User: The target is calpastatin from Bacteroidales: MTKDEIRTREDFINLYALHLGLDRFIEAQDKWNTYQTALEEVKAGKKRTHWIWFIFPQMEGLGTSEKSRYYGIRGRNEAIEYINHPILRDRLVEITEAVYNNEKSVYEIFGNDVIKVRSCMLLFASVSDIPIFQKMLEKHCWR
The starting minibinder is: PLESLKQFERQNEKRVARHEKMFNEVIDKTGSPELRAELAETFKELEKKQHEIFLAKRKAHIAALKAAAANQ

Folding the sequences together gives this model.
Amino acid sequence: MTKDEIRTREDFINLYALHLGLDRFIEAQDKWNTYQTALEEVKAGKKRTHWIWFIFPQMEGLGTSEKSRYYGIRGRNEAIEYINHPILRDRLVEITEAVYNNEKSVYEIFGNDVIKVRSCMLLFASVSDIPIFQKMLEKHCWR
Amino acid sequence: PLESLKQFERQNEKRVARHEKMFNEVIDKTGSPELRAELAETFKELEKKQHEIFLAKRKAHIAALKAAAANQ
């Protein structure tokens, strides 16, 4: 949606949402207590609801769905901003540690969404020194 | 810890600036006075919501920093 195409209030609300930056992740994670739901599902050993795109974000261009486009990380600078945001950082670290320490395999927990978890770990290991991301790559031989 | 609070505040300042720039560009291209007024009111409502979200998260972040300091 471009600025030239704003003809209604709804058009503007949609454009505003596209310019939220990192707050699109905060909003999605806070809505209906979704971050806590995601954490509980991971600890229980099975992802059961739909949150992968904004809980384990990946670089844009890796998926084709509307959610993959909306929640795709838009460049290295946004990834750096994400992992330096105290709320988003602490949440990603916490849930990644829950995955790492789980007795169930990452494939059992995530099924087909393992691909997005792998992409997320590669991205954030490349832009931070936080150990859990590299630990995940080493444990699962992800390159 | 004080650096993480400063980073949190900087991210909000960047969001505010980004949205203000976007709003001004939209308004500059909007010919209808009625639409411009509607968009200005909508922008104010959206910004109020985002500001309230920011304040709530800032309050929670300060509380977390105080808890961490007490645990030293």
Where do they meet?

Expert: Two binder helices lie across target F12, Y16 and H19, with charged target residues such as R9 and D23 around them. All structures and binding effects here are predictions from evaluating modelled interfaces, not measurements.

User: With the start as the reference, what does the binder variant F8→I + R15→E + T42→V do? F8 touches target H85, P86 and I87, R15 bonds to target Y16 and D23, and T42 hydrogen-bonds to target R9.

Expert: The modelled interaction gets much weaker, and no reliable pose emerges. Glutamate may repel target D23, and valine lacks threonine's hydrogen-bonding hydroxyl.

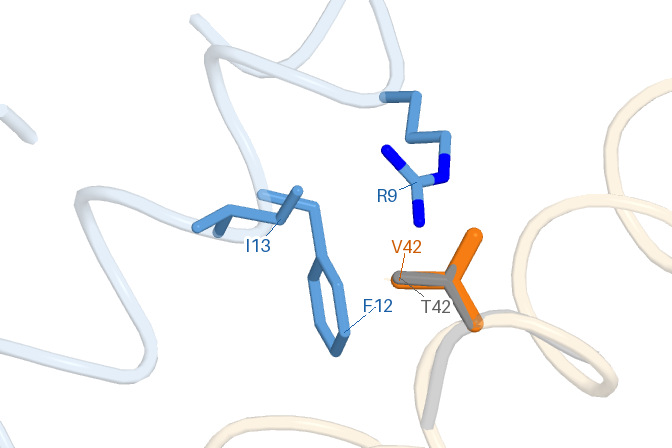
T42→V is overlaid on the earlier pose, with the old side chain gray, the new orange, and target R9, F12 and I13 blue. In every panel, a dashed line is a polar contact in that particular model; the text counts only contacts that most of the models share.

User: And P1→Q + H19→V? P1 has no stable contact, while binder H19 hydrogen-bonds to the target backbone at Y16 and H19.

Expert: This is predicted to improve binding greatly, and becomes the reference. V19 only grazes target Y16, and the pose shifts: binder R18 reaches target H85 and I87 as binder F8 leaves them. The smaller residue may let the helix settle differently.

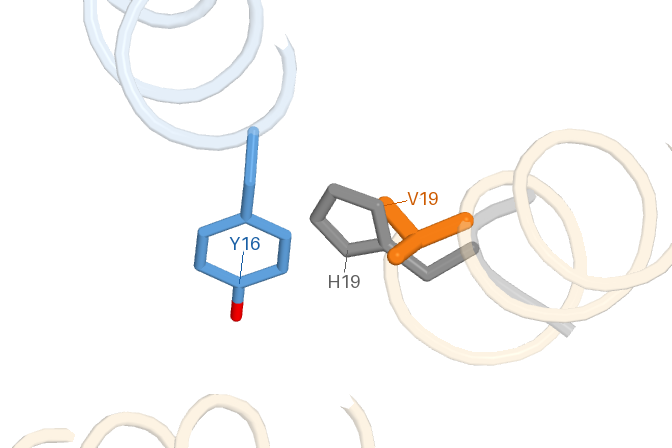
H19→V appears beside target Y16, with the old binder overlaid on the new pose.

User: What about F23→L + V26→Y? F23 rests against target F12, L15, Y16 and H19, and V26 against target K3, I6, F12 and L15.

Expert: Predicted binding weakens. L23 keeps the same partners, while Y26 loses target K3 and F12 and hydrogen-bonds to target E81. Tyrosine may be too bulky for valine's niche.

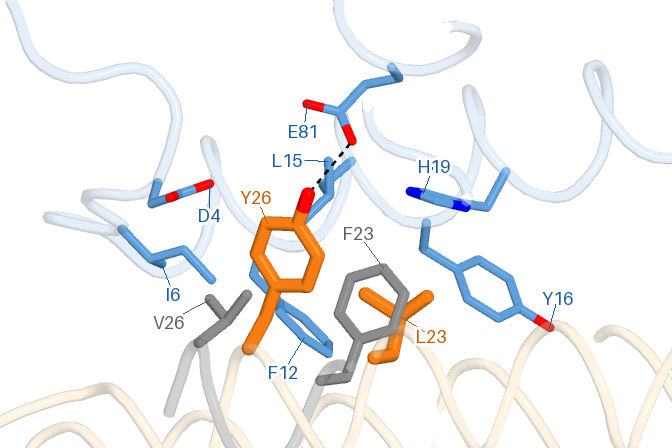
F23→L + V26→Y is shown with target I6, F12, L15 and E81.

User: F23→D + E47→K? F23 has those same contacts, and E47 hydrogen-bonds to target Y16.

Expert: The pair is predicted to impair binding severely, leaving no trustworthy pose. Burying a charge against aromatic rings is probably costly, and lysine cannot accept a hydrogen bond as glutamate does.

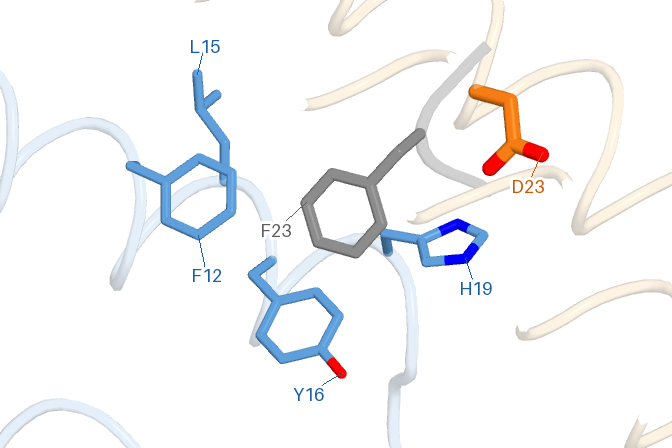
F23→D is shown with target F12, L15, Y16 and H19.

User: How about F23→Y + E38→K + F43→Y? Both phenylalanines contact target F12 and Y16, and E38 touches target R9.

Expert: The modelled interaction gets weaker. Each tyrosine keeps only target F12, and K38 has no lasting partner. An added hydroxyl may suit this hydrophobic patch poorly, though no swap is isolated.

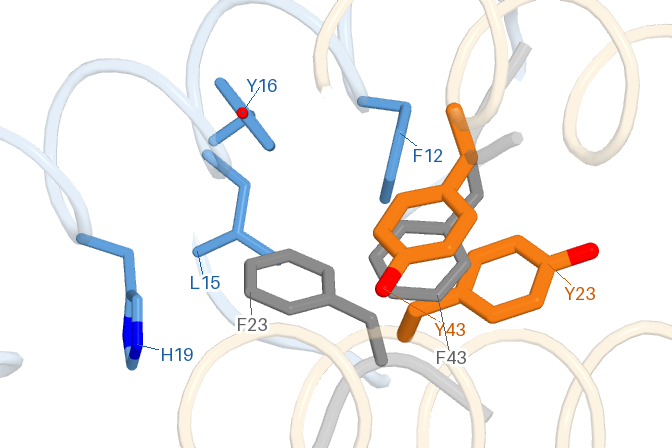
F23→Y + F43→Y appears with target F12, L15, Y16 and H19.

User: R15→L + F43→R? R15 now skims target Y16 and D23, and F43 lies against target F12 and Y16.

Expert: Computed binding falls sharply. L15 hardly reaches target D23, and R43 keeps only target F12. A charge in place of an aromatic ring plausibly disrupts the packing.

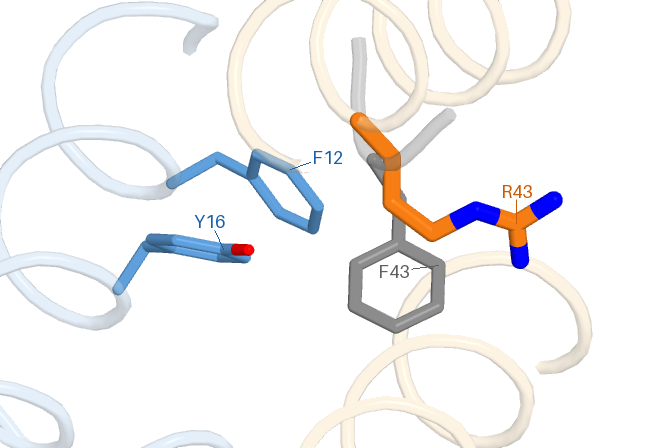
F43→R is shown beside target F12 and Y16.

User: What of F23→M + F43→S, replacing both rings that meet target F12 and Y16?

Expert: It is predicted to impair binding. M23 loses target H19 and S43 loses target Y16, suggesting that serine covers too little of the patch.

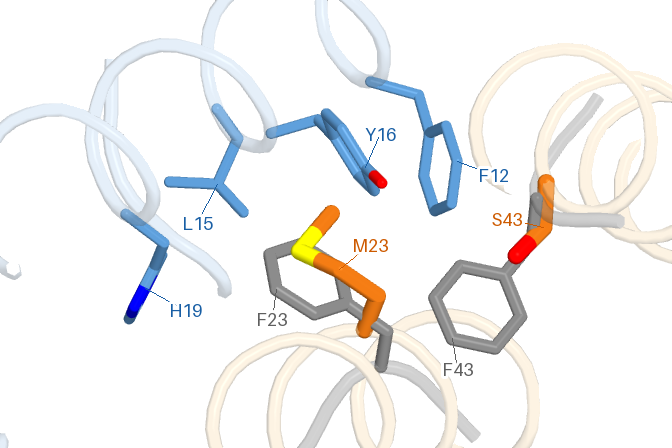
F23→M + F43→S appears with target F12, L15, Y16 and H19.

User: K29→R + E47→Y? K29 forms a salt bridge with target D4, and E47 has its hydrogen bond to target Y16.

Expert: The interaction weakens in the model. R29 preserves the bridge, but Y47 only brushes target Y16, so the lost hydrogen bond is the likelier cause.

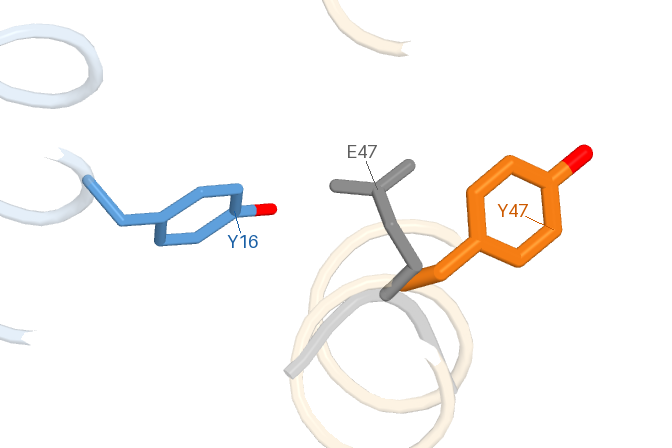
E47→Y is shown next to target Y16.

User: And M22→S + L35→W? M22 touches target H19, and L35 sits against target R7 and T8.

Expert: Weaker binding is predicted. S22 scarcely reaches target H19, while W35 meets target T8 and R9. Binder E38 and L39 both lose target R9, perhaps crowded out by tryptophan.

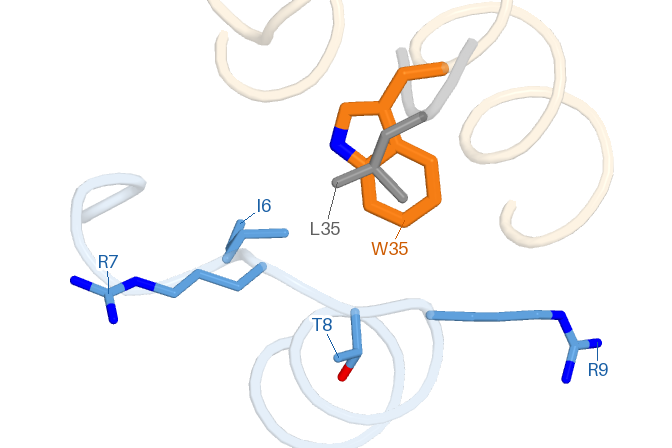
L35→W appears with target I6, R7, T8 and R9.

User: What does Q7→E + Q11→M + V19→H do? Q7 has no regular partner, Q11 grazes target D30, and V19 grazes target Y16.

Expert: The modelled interaction gets stronger, making this the reference. E7 contacts target K31 and hydrogen-bonds to the target backbone at W32, while M11 lies along target E27, D30 and K31. The restored histidine now hydrogen-bonds to target D23, so its value may depend on pose and neighbours.

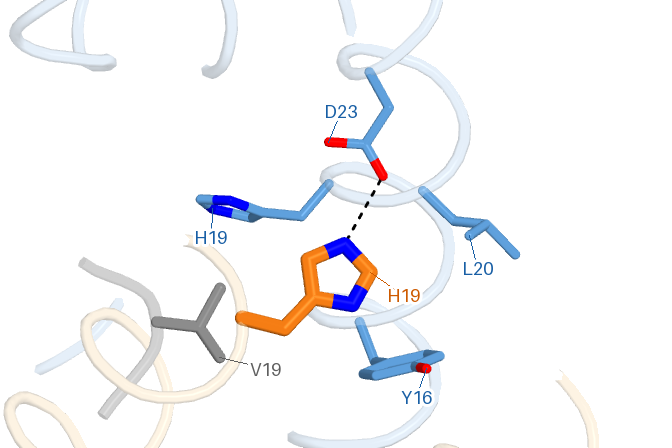
V19→H is shown with target Y16, H19, L20 and D23.

User: R15→H + H19→M + L46→F? R15 skims target Y16, D23 and E27, binder H19 bonds to target D23, and L46 touches target F12 and Y16.

Expert: Predicted binding is much weaker. H15 picks up a hydrogen bond to target D23 as M19 gives one up, and F46 trades target F12 for I13. Binder M22 loses target F12, L15 and Y16, which may reflect disturbed central packing.

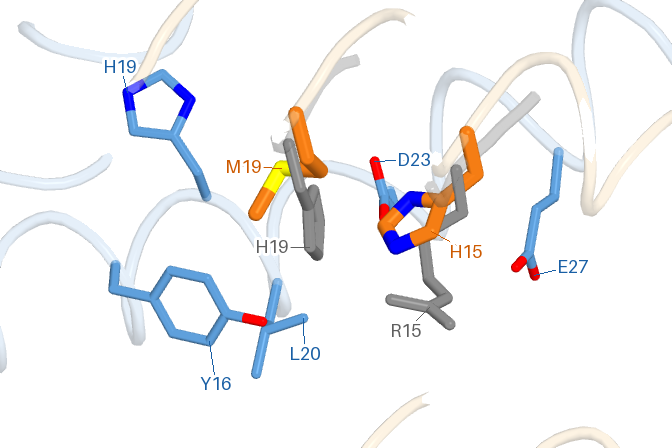
H19→M + R15→H appears with target Y16, H19 and D23.

User: M22→Y + E52→K? M22 now contacts target F12, L15, Y16 and H19, while E52 has no stable partner.

Expert: Modelled binding stays about the same, so the reference stands. Y22 keeps only target H19, and K52 remains unengaged. Binder F23 spreads onto target L15, Y16 and H19, possibly compensating.

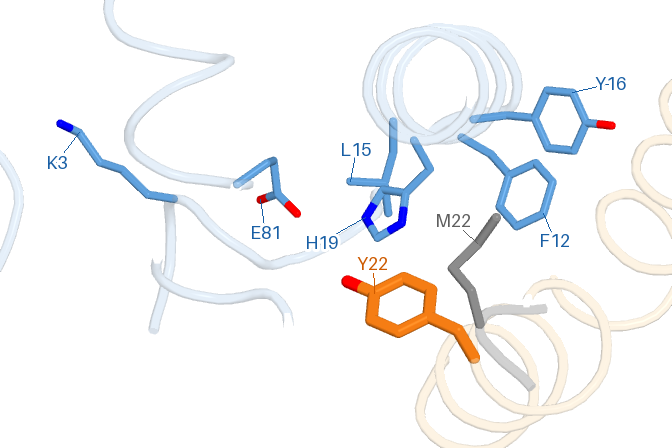
M22→Y is shown with target F12, L15, Y16 and H19.

User: How about F23→M + E38→D? Here F23 touches target F12, and E38 target R9.

Expert: These swaps are predicted to impair binding. M23 extends to target L15, Y16 and H19, but binder M22 loses target F12 and L15, and the shorter D38 hardly meets target R9. A flexible chain may substitute poorly for the ring.

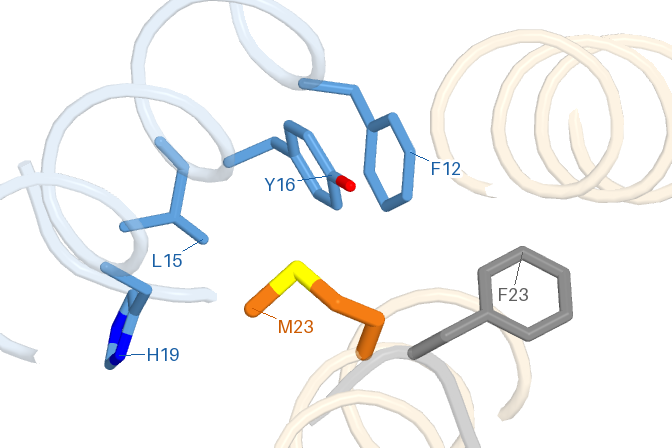
F23→M appears with target F12, L15, Y16 and H19.

User: R18→H + T42→Y? R18 forms a salt bridge with target D23, and T42 hydrogen-bonds to target R9 while touching target F12 and I13.

Expert: The modelled interaction gets far weaker. H18 bonds to target H19 and H85 instead, and Y42 loses the hydrogen bond and target F12. Binder E45 also loses its bridge to target R9, so broken polar links probably contribute.

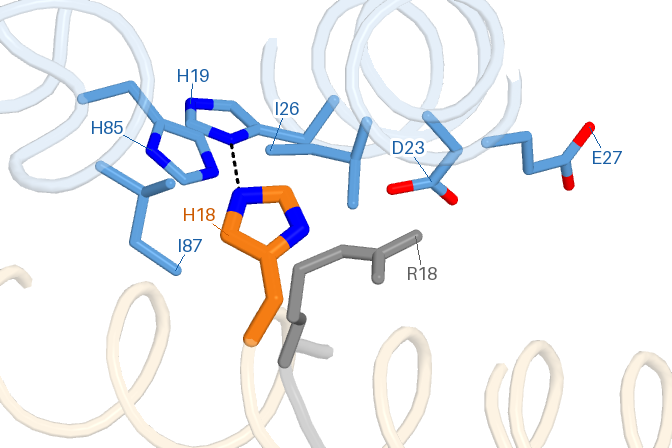
R18→H is shown with target H19, D23 and H85.

User: And R15→M + R18→F? R15 only skims the target, while R18 pairs with target D23 and touches target I26.

Expert: Binding is expected to weaken. M15 rests on target D23, and F18 on target H85 and I87. That packing apparently fails to replace the salt bridge.

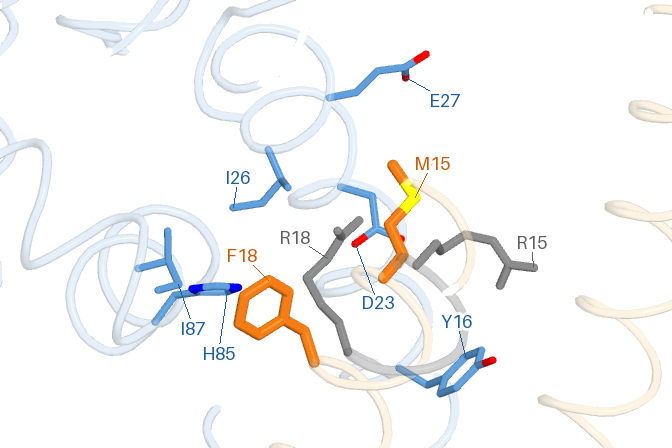
R15→M + R18→F appears with target D23, I26, H85 and I87.

User: E3→L + E38→R? E3 has no consistent contact, and E38 touches target R9.

Expert: This variant is predicted to improve binding and becomes the reference. L3 settles against target K31 and W32, binder Q1 also reaches that tryptophan, and R38 has no steady partner. The new hydrophobic contact is the likeliest explanation.

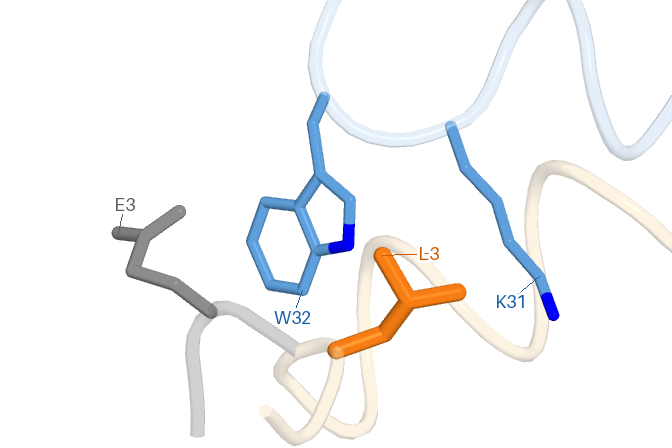
E3→L is shown with target K31 and W32, with the old binder overlaid on the new pose.

User: What about K29→N + F43→Y? K29 bridges to target D4, and F43 contacts target F12 and Y16.

Expert: Predicted binding is essentially unchanged, and the reference stays. N29 only brushes target K3 and D4, while Y43 keeps both aromatic partners. The outlying salt bridge seems dispensable.

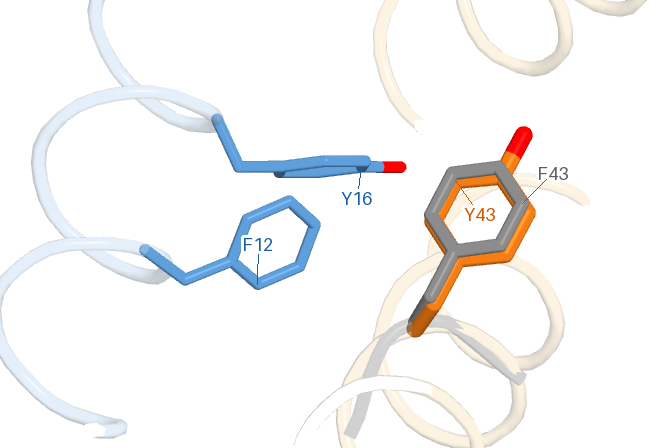
F43→Y appears beside target F12 and Y16.

User: Which design comes out best overall?

Expert: It carries P1→Q + E3→L + Q7→E + Q11→M + E38→R, with a confidently modelled interface and much stronger predicted binding than the start: QLLSLKEFERMNEKRVARHEKMFNEVIDKTGSPELRARLAETFKELEKKQHEIFLAKRKAHIAALKAAAANQ

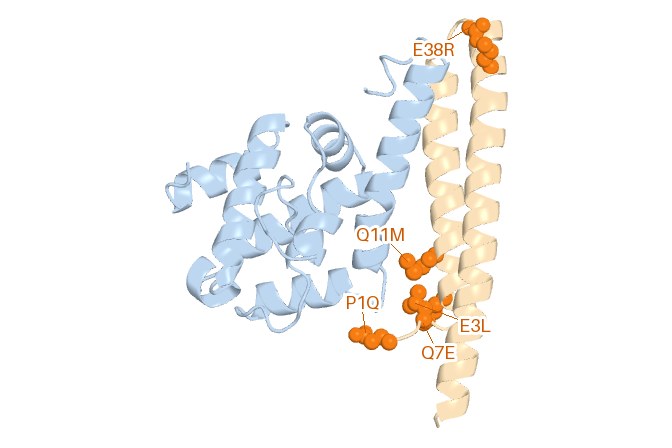
The final complex shows the target pale blue, the binder pale orange, and side chains changed from the start as orange spheres.

User: What does this target want from a binder?

Expert: The predictions favor hydrophobic cover over target F12 and Y16, from binder M22, F23, V26, F43 and L46, with tyrosine tolerated at 22 or 43 in some combinations. Around that core they favor polar partners: binder R18 and H19 for target D23, binder T42 and E45 for target R9, and binder E47 for target Y16. Nonpolar side chains at binder 3 and 11 extend the interface toward target K31 and W32.

They disfavor charges at binder 23 or 43, replacing F23 generally, and large rings at binder 26, 35, 42 or 46. Because the swaps come in groups, each preference is an inference.